Engineer: A phenylalanine sits among aspartates and glutamates on one helix of our target, a DUF982 domain-containing protein from the Rhizobium/Agrobacterium group. The binder is a nanobody, and both chains are numbered sequentially.

Target sequence: MANTLFDKPLFVKTSRYVQELASLEDVFDFLDEWPIDKRGDTYEVLSKACRMAAQGIFPLPAIRENVRRFLLKERVLANIEEVPLFAGRTTDRNLGS

Starting nanobody: QVQLVESGGGLVQAGGSLRLSCTASGRTSSLAVMAWFRQAPGKERDRVSAIRLRFGVTWYHDSVKGRFTISRDNAKNTVYLQMNSLKPEDTAVYYCAARTSGSGGDASYYEYWGQGTQVTVSS

The two are predicted to dock like this:
């Protein structure tokens, strides 16, 4: 019922496909899958911000921008013009938080 | 493989409380989400609550929000469902479920299941 959907999705380049991040729940899945050896200070700061957003402390547009900056810094942000219109989504909106 | 074992079900009067436990064993380090589902006779299994194990982020179905609390004890690989202010409509078999990744909310996204524990709320 409750929905943590972003205004506009973000897209992540992987070696095999482009992953869509349309919601805070998608971001948590992304963070769970982020390589352990790349979990430095910026990863931990982003993770904390996302947890605070799940608690209603930060607005979703601010979190989306922080995620975008993280993807850009890690050089995995895909441009929307480079992404097929039907990028795959496997995320259900009924996630925890 | 991961095995899930529930406990704590039983018979309770309306307005009462129960605490369910679910202990995970096996290759638990790969688990991302644990959840409680419930199924009343003739109905589909519905997700009641979920918790992201590493982040501690929780989710609750609107019908239980404010009454139920999910929590975890990472040292024991155990999640709990504290159920307060129980109503007869909460009567169901409660199942613990777990998955390694993905964001699905319905039962089809969950890889591992416990045997279920009966919760009966009498008026």
């Amino acid at each position: 019922m409750a929905n943590t959907l972003f205004d506009k999705p973000l897209f992540v380049k992987t070696s095999r496909y482009v992953q869509e991040l349309a919601s805070l729940e998608d971001v948590f899945d992304f963070l769970d899958e982020w390589p352990i050896d790349k979990r430095g200070d910026t990863y931990e700061v982003l993770s904390k911000a996302c947890r605070m957003a799940a608690q209603g402390i930060f607005p979703l547009p601010a979190i989306r921008e922080n995620v975008r900056r993280f993807l850009l810094k890690e050089r995995v942000l895909a441009n929307i013009e480079e992404v097929p219109l039907f990028a795959g989504r496997t995320t259900d909106r009924n996630l925890g938080s | 493989q991961v095995q899930l074992v529930e406990s704590g079900g039983g018979l309770v009067q309306a307005g009462g409380s129960l605490r369910l436990s679910c202990t995970a064993s096996g290759r638990t380090s790969s688990l991302a989400v644990m959840a409680w589902f419930r199924q009343a006779p003739g109905k589909e299994r519905d997700r009641v609550s979920a918790i992201r194990l590493r982040f501690g982020v929780t989710w609750y179905h609107d019908s239980v929000k404010g009454r139920f609390t999910i929590s975890r004890d990472n040292a024991k690989n155990t999640v709990y469902l504290q159920m307060n202010s129980l109503k007869p409509e909460d009567t169901a078999v409660y199942y613990c479920a777990a998955r390694t990744s993905g964001s699905g909310g319905d039962a089809s996204y969950y890889e591992y299941w416990g045997q279920g524990t009966q919760v009966t709320v009498s008026s």

Analyst: Every structure and outcome here is a computed prediction, with no experimental measurement behind it. The starting nanobody, our first incumbent, has no reliable placement on the target.

Engineer: Take V57I, in the binder's CDR2. Does it retain, exceed or fall short of the incumbent's binding?

Analyst: Its predicted binding falls short. Neither version docks convincingly, so contacts cannot say why.

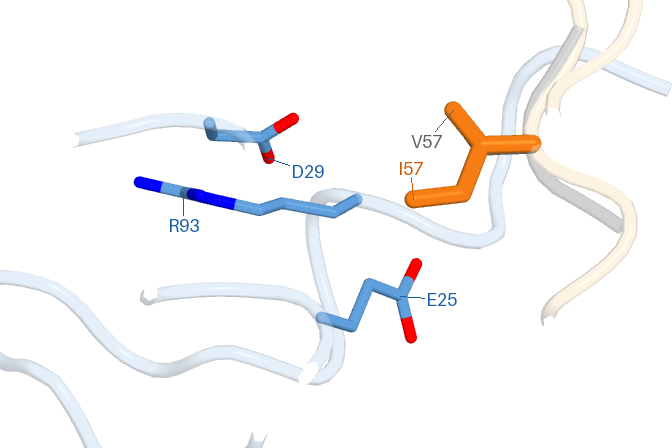
V57I with target Glu25, Asp29 and Arg93, showing the old side chain in gray, the new in orange and target residues in blue. Only one of the repeated predictions is pictured each time, with dashes for its possible hydrogen bonds; a bond that most other predictions lack is treated as absent in the text.

Engineer: Does R54Y, also in CDR2, improve binding?

Analyst: No, the prediction is worse. It trades a positive charge for an aromatic ring, but the placement stays too uncertain to interpret.

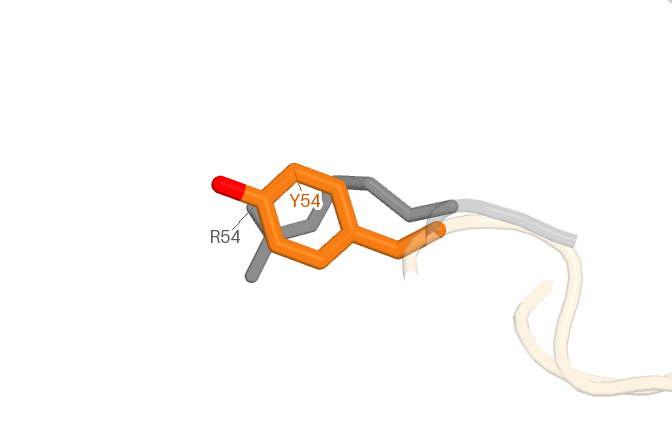
R54Y, with no target residue near enough to draw.

Engineer: Does F55Y, next door, enhance binding?

Analyst: No, it reduces predicted binding. There is still no dependable pose in which to judge the added hydroxyl.

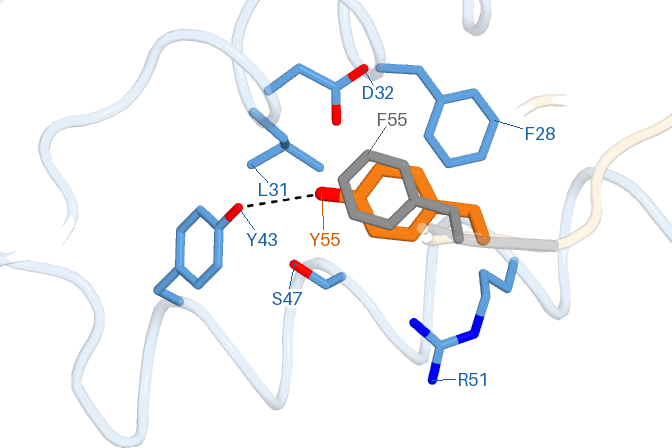
F55Y with target Phe28, Leu31, Asp32 and Arg51.

Engineer: Does E111Q, in CDR3, strengthen or weaken the complex?

Analyst: It strengthens the modelled complex and becomes the incumbent. A pose emerges, although Gln111 makes no consistent contact with the target. Removing a negative charge may ease the approach to an acidic surface.

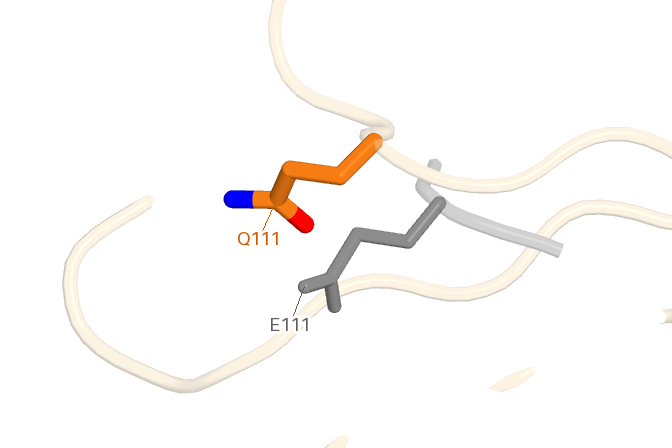
E111Q, with no target residue near enough to draw.

Engineer: Next is G102F/Y109P, both in CDR3. The Gly102 backbone hydrogen-bonds to target Asp29, while Tyr109 has no regular partner. How does this design compare with the incumbent?

Analyst: It far exceeds it in predicted binding, and both substitutions carry forward. Yet Phe102 only grazes target Glu33, and Pro109 makes no lasting contact, so contacts hardly explain the gain. Both substitutions restrict the backbone and might help shape the loop, but neither can be credited alone.

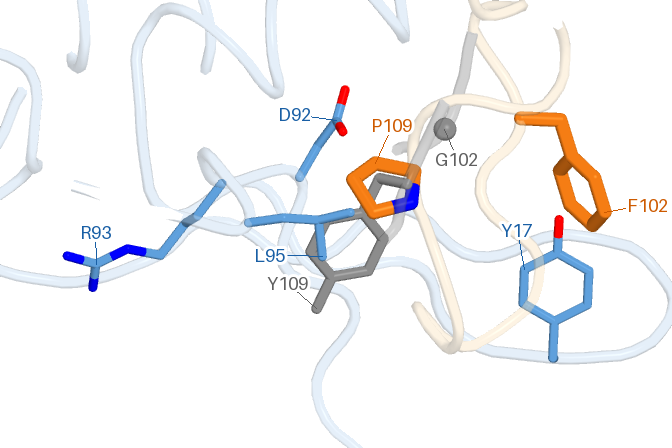
G102F/Y109P with target Tyr17, Asp92, Arg93 and Leu95.

Engineer: Consider R52T/S103G. In CDR2, Arg52 forms salt bridges with target Glu25, Asp29 and Asp32, hydrogen-bonds to the Glu25 backbone and lies against Phe28. In CDR3, Ser103 has no consistent contact. Does the pair improve binding?

Analyst: No, predicted binding is far worse, and the pose becomes unreliable. Threonine has neither the reach nor the charge to link those carboxylates. That is the likelier cause, though the added glycine may contribute.

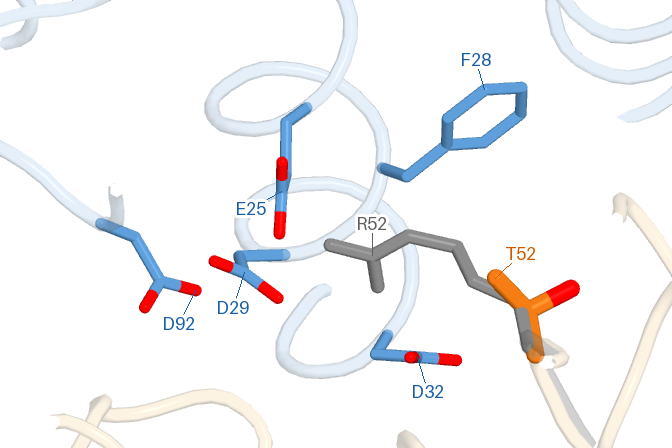
R52T with target Glu25, Phe28, Asp29 and Asp32.

Engineer: Binder Arg54 forms a salt bridge with target Asp32 and rests against Tyr43, close to the like charge of Arg39. Does R54L enhance binding?

Analyst: No, it sharply reduces predicted binding, and the nanobody has no clear placement. Leucine removes any repulsion from Arg39, but the salt bridge apparently matters more.

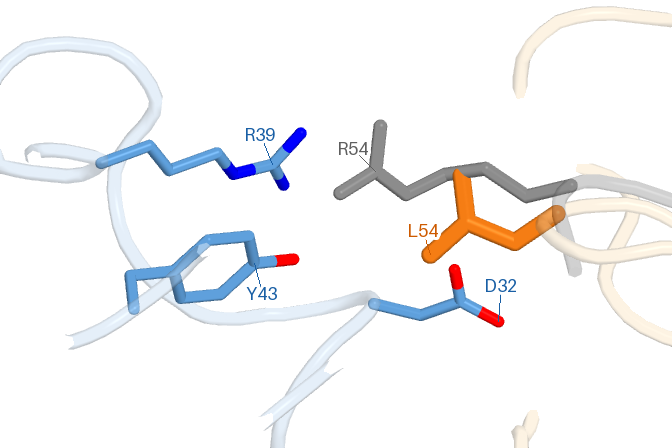
R54L with target Asp32, Arg39 and Tyr43.

Engineer: On this incumbent, binder Phe55 nestles against target Phe28, Leu31 and Arg51. Does F55Y now strengthen or weaken the complex?

Analyst: It greatly weakens the modelled complex. Tyr55 keeps only Arg51, and the pose shifts. Binder Arg52 loses both bonds to target Glu25, and binder Ser101 loses its hydrogen bond to Glu33. The hydroxyl probably fits poorly in this snug, largely nonpolar spot.

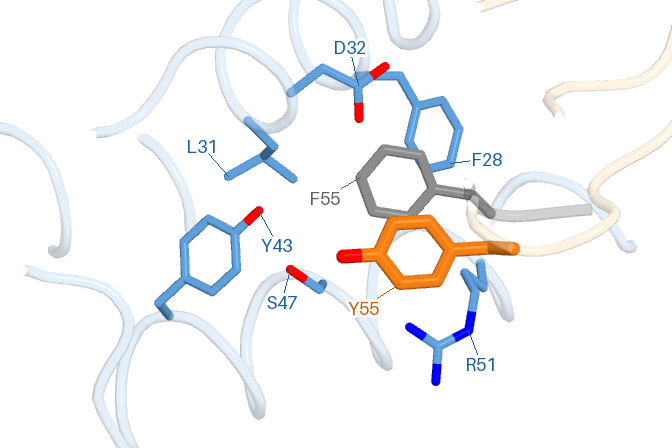
F55Y with target Phe28, Leu31, Ser47 and Arg51.

Engineer: That Ser101, in CDR3, touches target Asp29 and Glu33 and hydrogen-bonds to the latter. Does S101Y retain, exceed or fall short of the incumbent's binding?

Analyst: It falls far short in the prediction, with no trustworthy pose. A large ring may not fit where the loop runs so close to the helix.

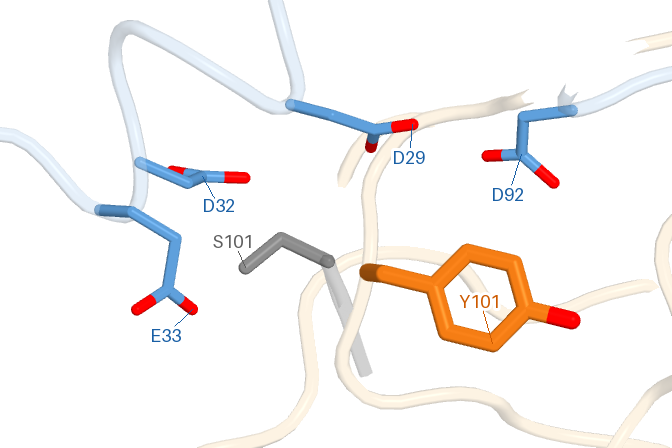
S101Y with target Asp29, Asp32 and Glu33.

Engineer: Back to Phe55 and its contacts with target Phe28, Leu31 and Arg51. Does F55W improve binding?

Analyst: No, the prediction is worse. Trp55 keeps Phe28 and Arg51, adds Ser47 and hydrogen-bonds to Asp32, while binder Phe102 reaches target Tyr17. Like tyrosine, however, tryptophan loses Leu31. The spot seems to prefer a smaller, purely nonpolar ring, even over an extra hydrogen bond.

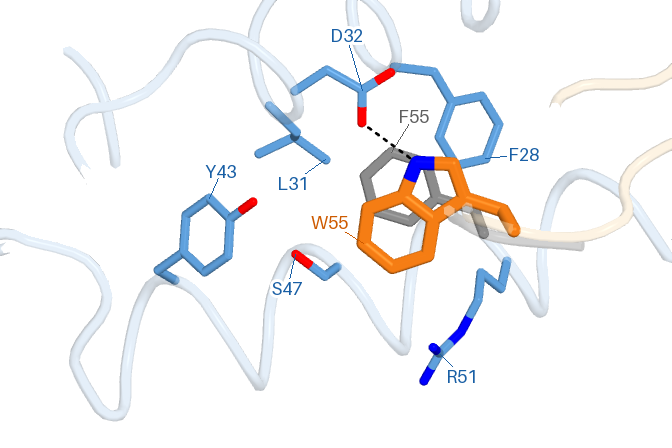
F55W with target Phe28, Leu31, Asp32 and Ser47.

Engineer: S101P replaces the serine that touches target Asp29 and hydrogen-bonds to Glu33. Does it enhance binding?

Analyst: Yes, it greatly enhances predicted binding and becomes the incumbent. Pro101 gives up the hydrogen bond but stays against both residues. Its neighbour Phe102 gains contacts with target Gln19, Leu21 and Asp26. Compact, rigid proline probably holds the loop so that the phenyl ring settles between helix and strand.

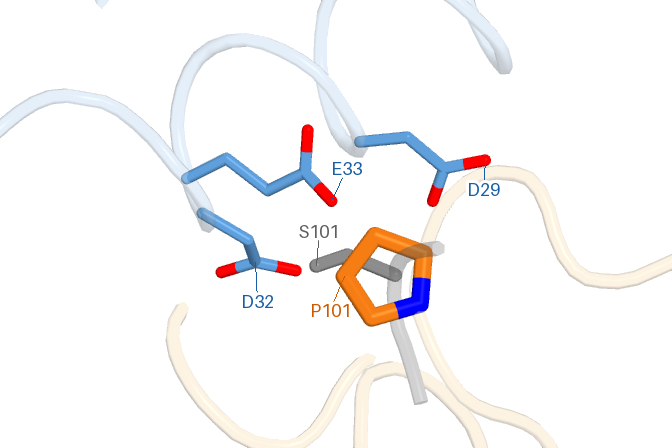
S101P with target Asp29, Asp32 and Glu33.

Engineer: Binder Arg54 still pairs with target Asp32, near Arg39. Does R54G strengthen or weaken the complex?

Analyst: The modelled complex is much weaker. Gly54 only brushes Asp32. Binder Phe55 picks up a contact with that residue, but Val57 loses target Ala54. Tyrosine, leucine and glycine all do worse than arginine here, which suggests that its long, positive side chain is needed.

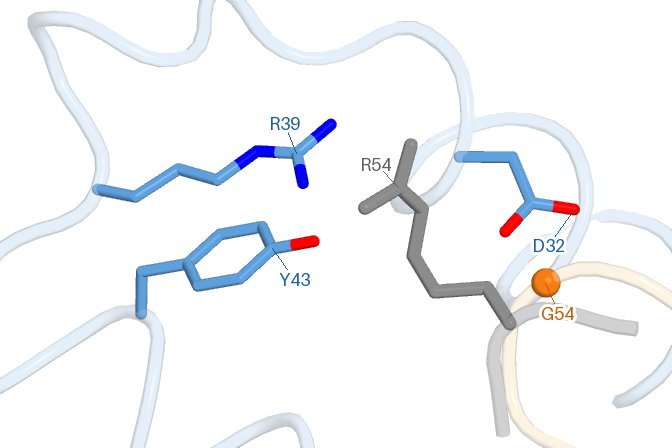
R54G with target Asp32, Arg39 and Tyr43.

Engineer: Now V57I/F102G. Val57 touches target Met1, Phe28, Arg51 and Ala54. Phe102 lies against Gln19, Leu21, Asp26, Asp29, Phe30 and Glu33, with a backbone hydrogen bond to Asp29. Where does this design stand against the incumbent?

Analyst: Its predicted binding falls far short. The pose shifts, Ile57 loses Met1, and Gly102 keeps only the backbone bond. A new hydrogen bond from binder Arg54 to target Tyr43 does not compensate. Losing the ring's broad contact probably hurts, but isoleucine also does worse on its own in the starting nanobody, so both may contribute.

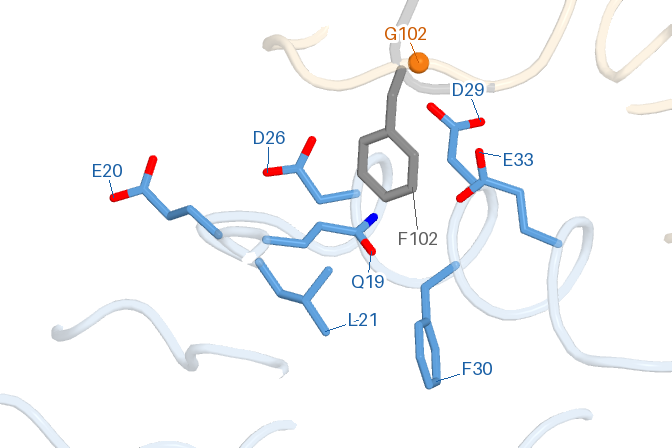
F102G with target Gln19, Leu21, Asp26, Asp29, Phe30 and Glu33.

Engineer: Trp59, in CDR2, touches target Met1, and Arg99, in CDR3, forms salt bridges with Glu25 and Asp29. Does W59F/R99K improve binding?

Analyst: No, it makes predicted binding worse. Phe59 meets target Thr4, Glu25 and Phe28 instead, and Lys99 bridges only to Asp29. Binder Arg52 loses its Glu25 salt bridge while gaining packing against Asp29. Binder Arg47 picks up Glu25, and Arg54 hydrogen-bonds to target Tyr43. Lysine may span two carboxylates less well than arginine's broad guanidinium, but the two substitutions cannot be separated.

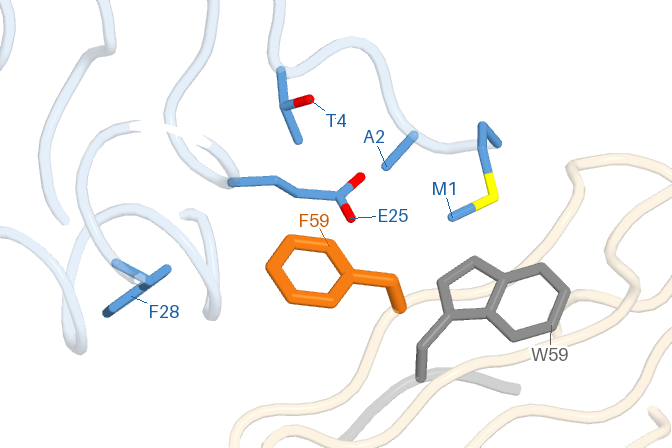
W59F with target Met1, Thr4, Glu25 and Phe28.

Engineer: W59V/F102I replaces both the tryptophan on target Met1 and the phenyl ring between helix and strand. Does it enhance binding?

Analyst: No, it reduces predicted binding. Val59 still touches Met1, but Ile102 keeps only the backbone bond to Asp29. Binder Arg52 also loses its salt bridge to target Asp32, and Arg99 the one to Glu25. A branched aliphatic side chain seems a poor stand-in for the flat ring, though the smaller residue at 59 could also matter.

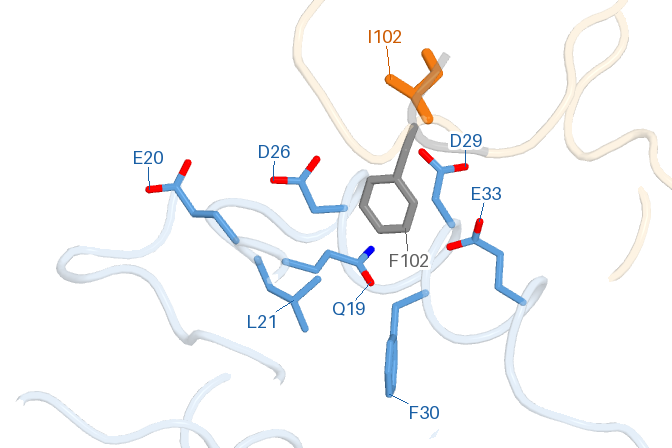
F102I with target Gln19, Leu21, Asp29 and Phe30.

Engineer: P101G/F102G replaces the proline against target Asp29 and Glu33, together with that same ring. Does it strengthen or weaken the complex?

Analyst: It weakens the modelled complex greatly. Gly101 makes only glancing contact with those residues, and Gly102 has just a backbone hydrogen bond, now to Glu33. Binder Phe55 gains contact with target Asp32. Adjacent glycines probably loosen the loop as well as removing its packing surface.

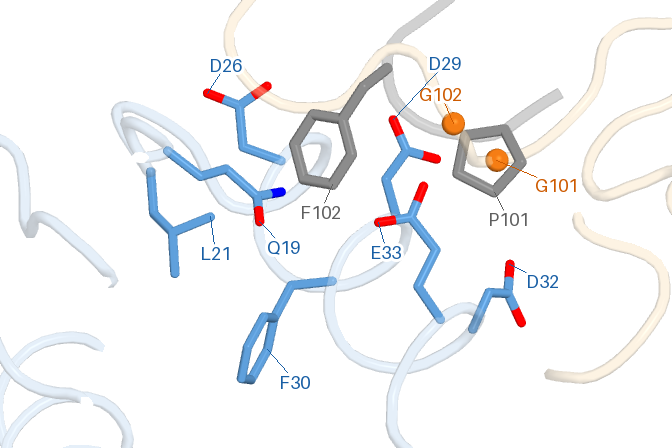
P101G/F102G with target Leu21, Asp29, Phe30 and Glu33.

Engineer: Which design is best overall?

Analyst: The one carrying S101P/G102F/Y109P/E111Q, all in CDR3. Its predicted binding is far better than the starting nanobody's, and its interface is modelled with confidence.

Final nanobody: QVQLVESGGGLVQAGGSLRLSCTASGRTSSLAVMAWFRQAPGKERDRVSAIRLRFGVTWYHDSVKGRFTISRDNAKNTVYLQMNSLKPEDTAVYYCAARTPFSGGDASPYQYWGQGTQVTVSS

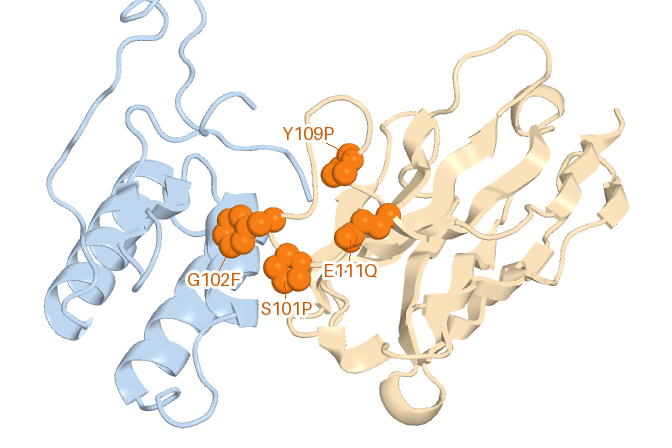
The whole final complex, with the target pale blue, the binder pale orange and side chains that differ from the start as orange spheres.

Engineer: So what does this target want from a binder?

Analyst: The predictions favor arginines facing its acidic helix: binder Arg52 for target Glu25, Asp29 and Asp32, Arg54 for Asp32, and Arg99 for Glu25 and Asp29. Arg54 has the clearest evidence, since the other two change only in paired substitutions.

They also favor close nonpolar packing. Binder Phe55 fits against target Phe28, Leu31, Ser47 and Arg51, with Val57 also on Phe28 and Trp59 on Met1. In CDR3, rigid Pro101 appears to seat Phe102 against target Gln19, Leu21 and Phe30. Pro109 and neutral Gln111 belong to the favored design without steadily touching the target, though the proline's own contribution is unknown.

The predictions argue against removing those arginines, keeping the negative charge at 111, or putting a larger, more polar ring at 55. They also disfavor a bulky residue at 101, and every design that gives up the phenyl ring at 102 does worse.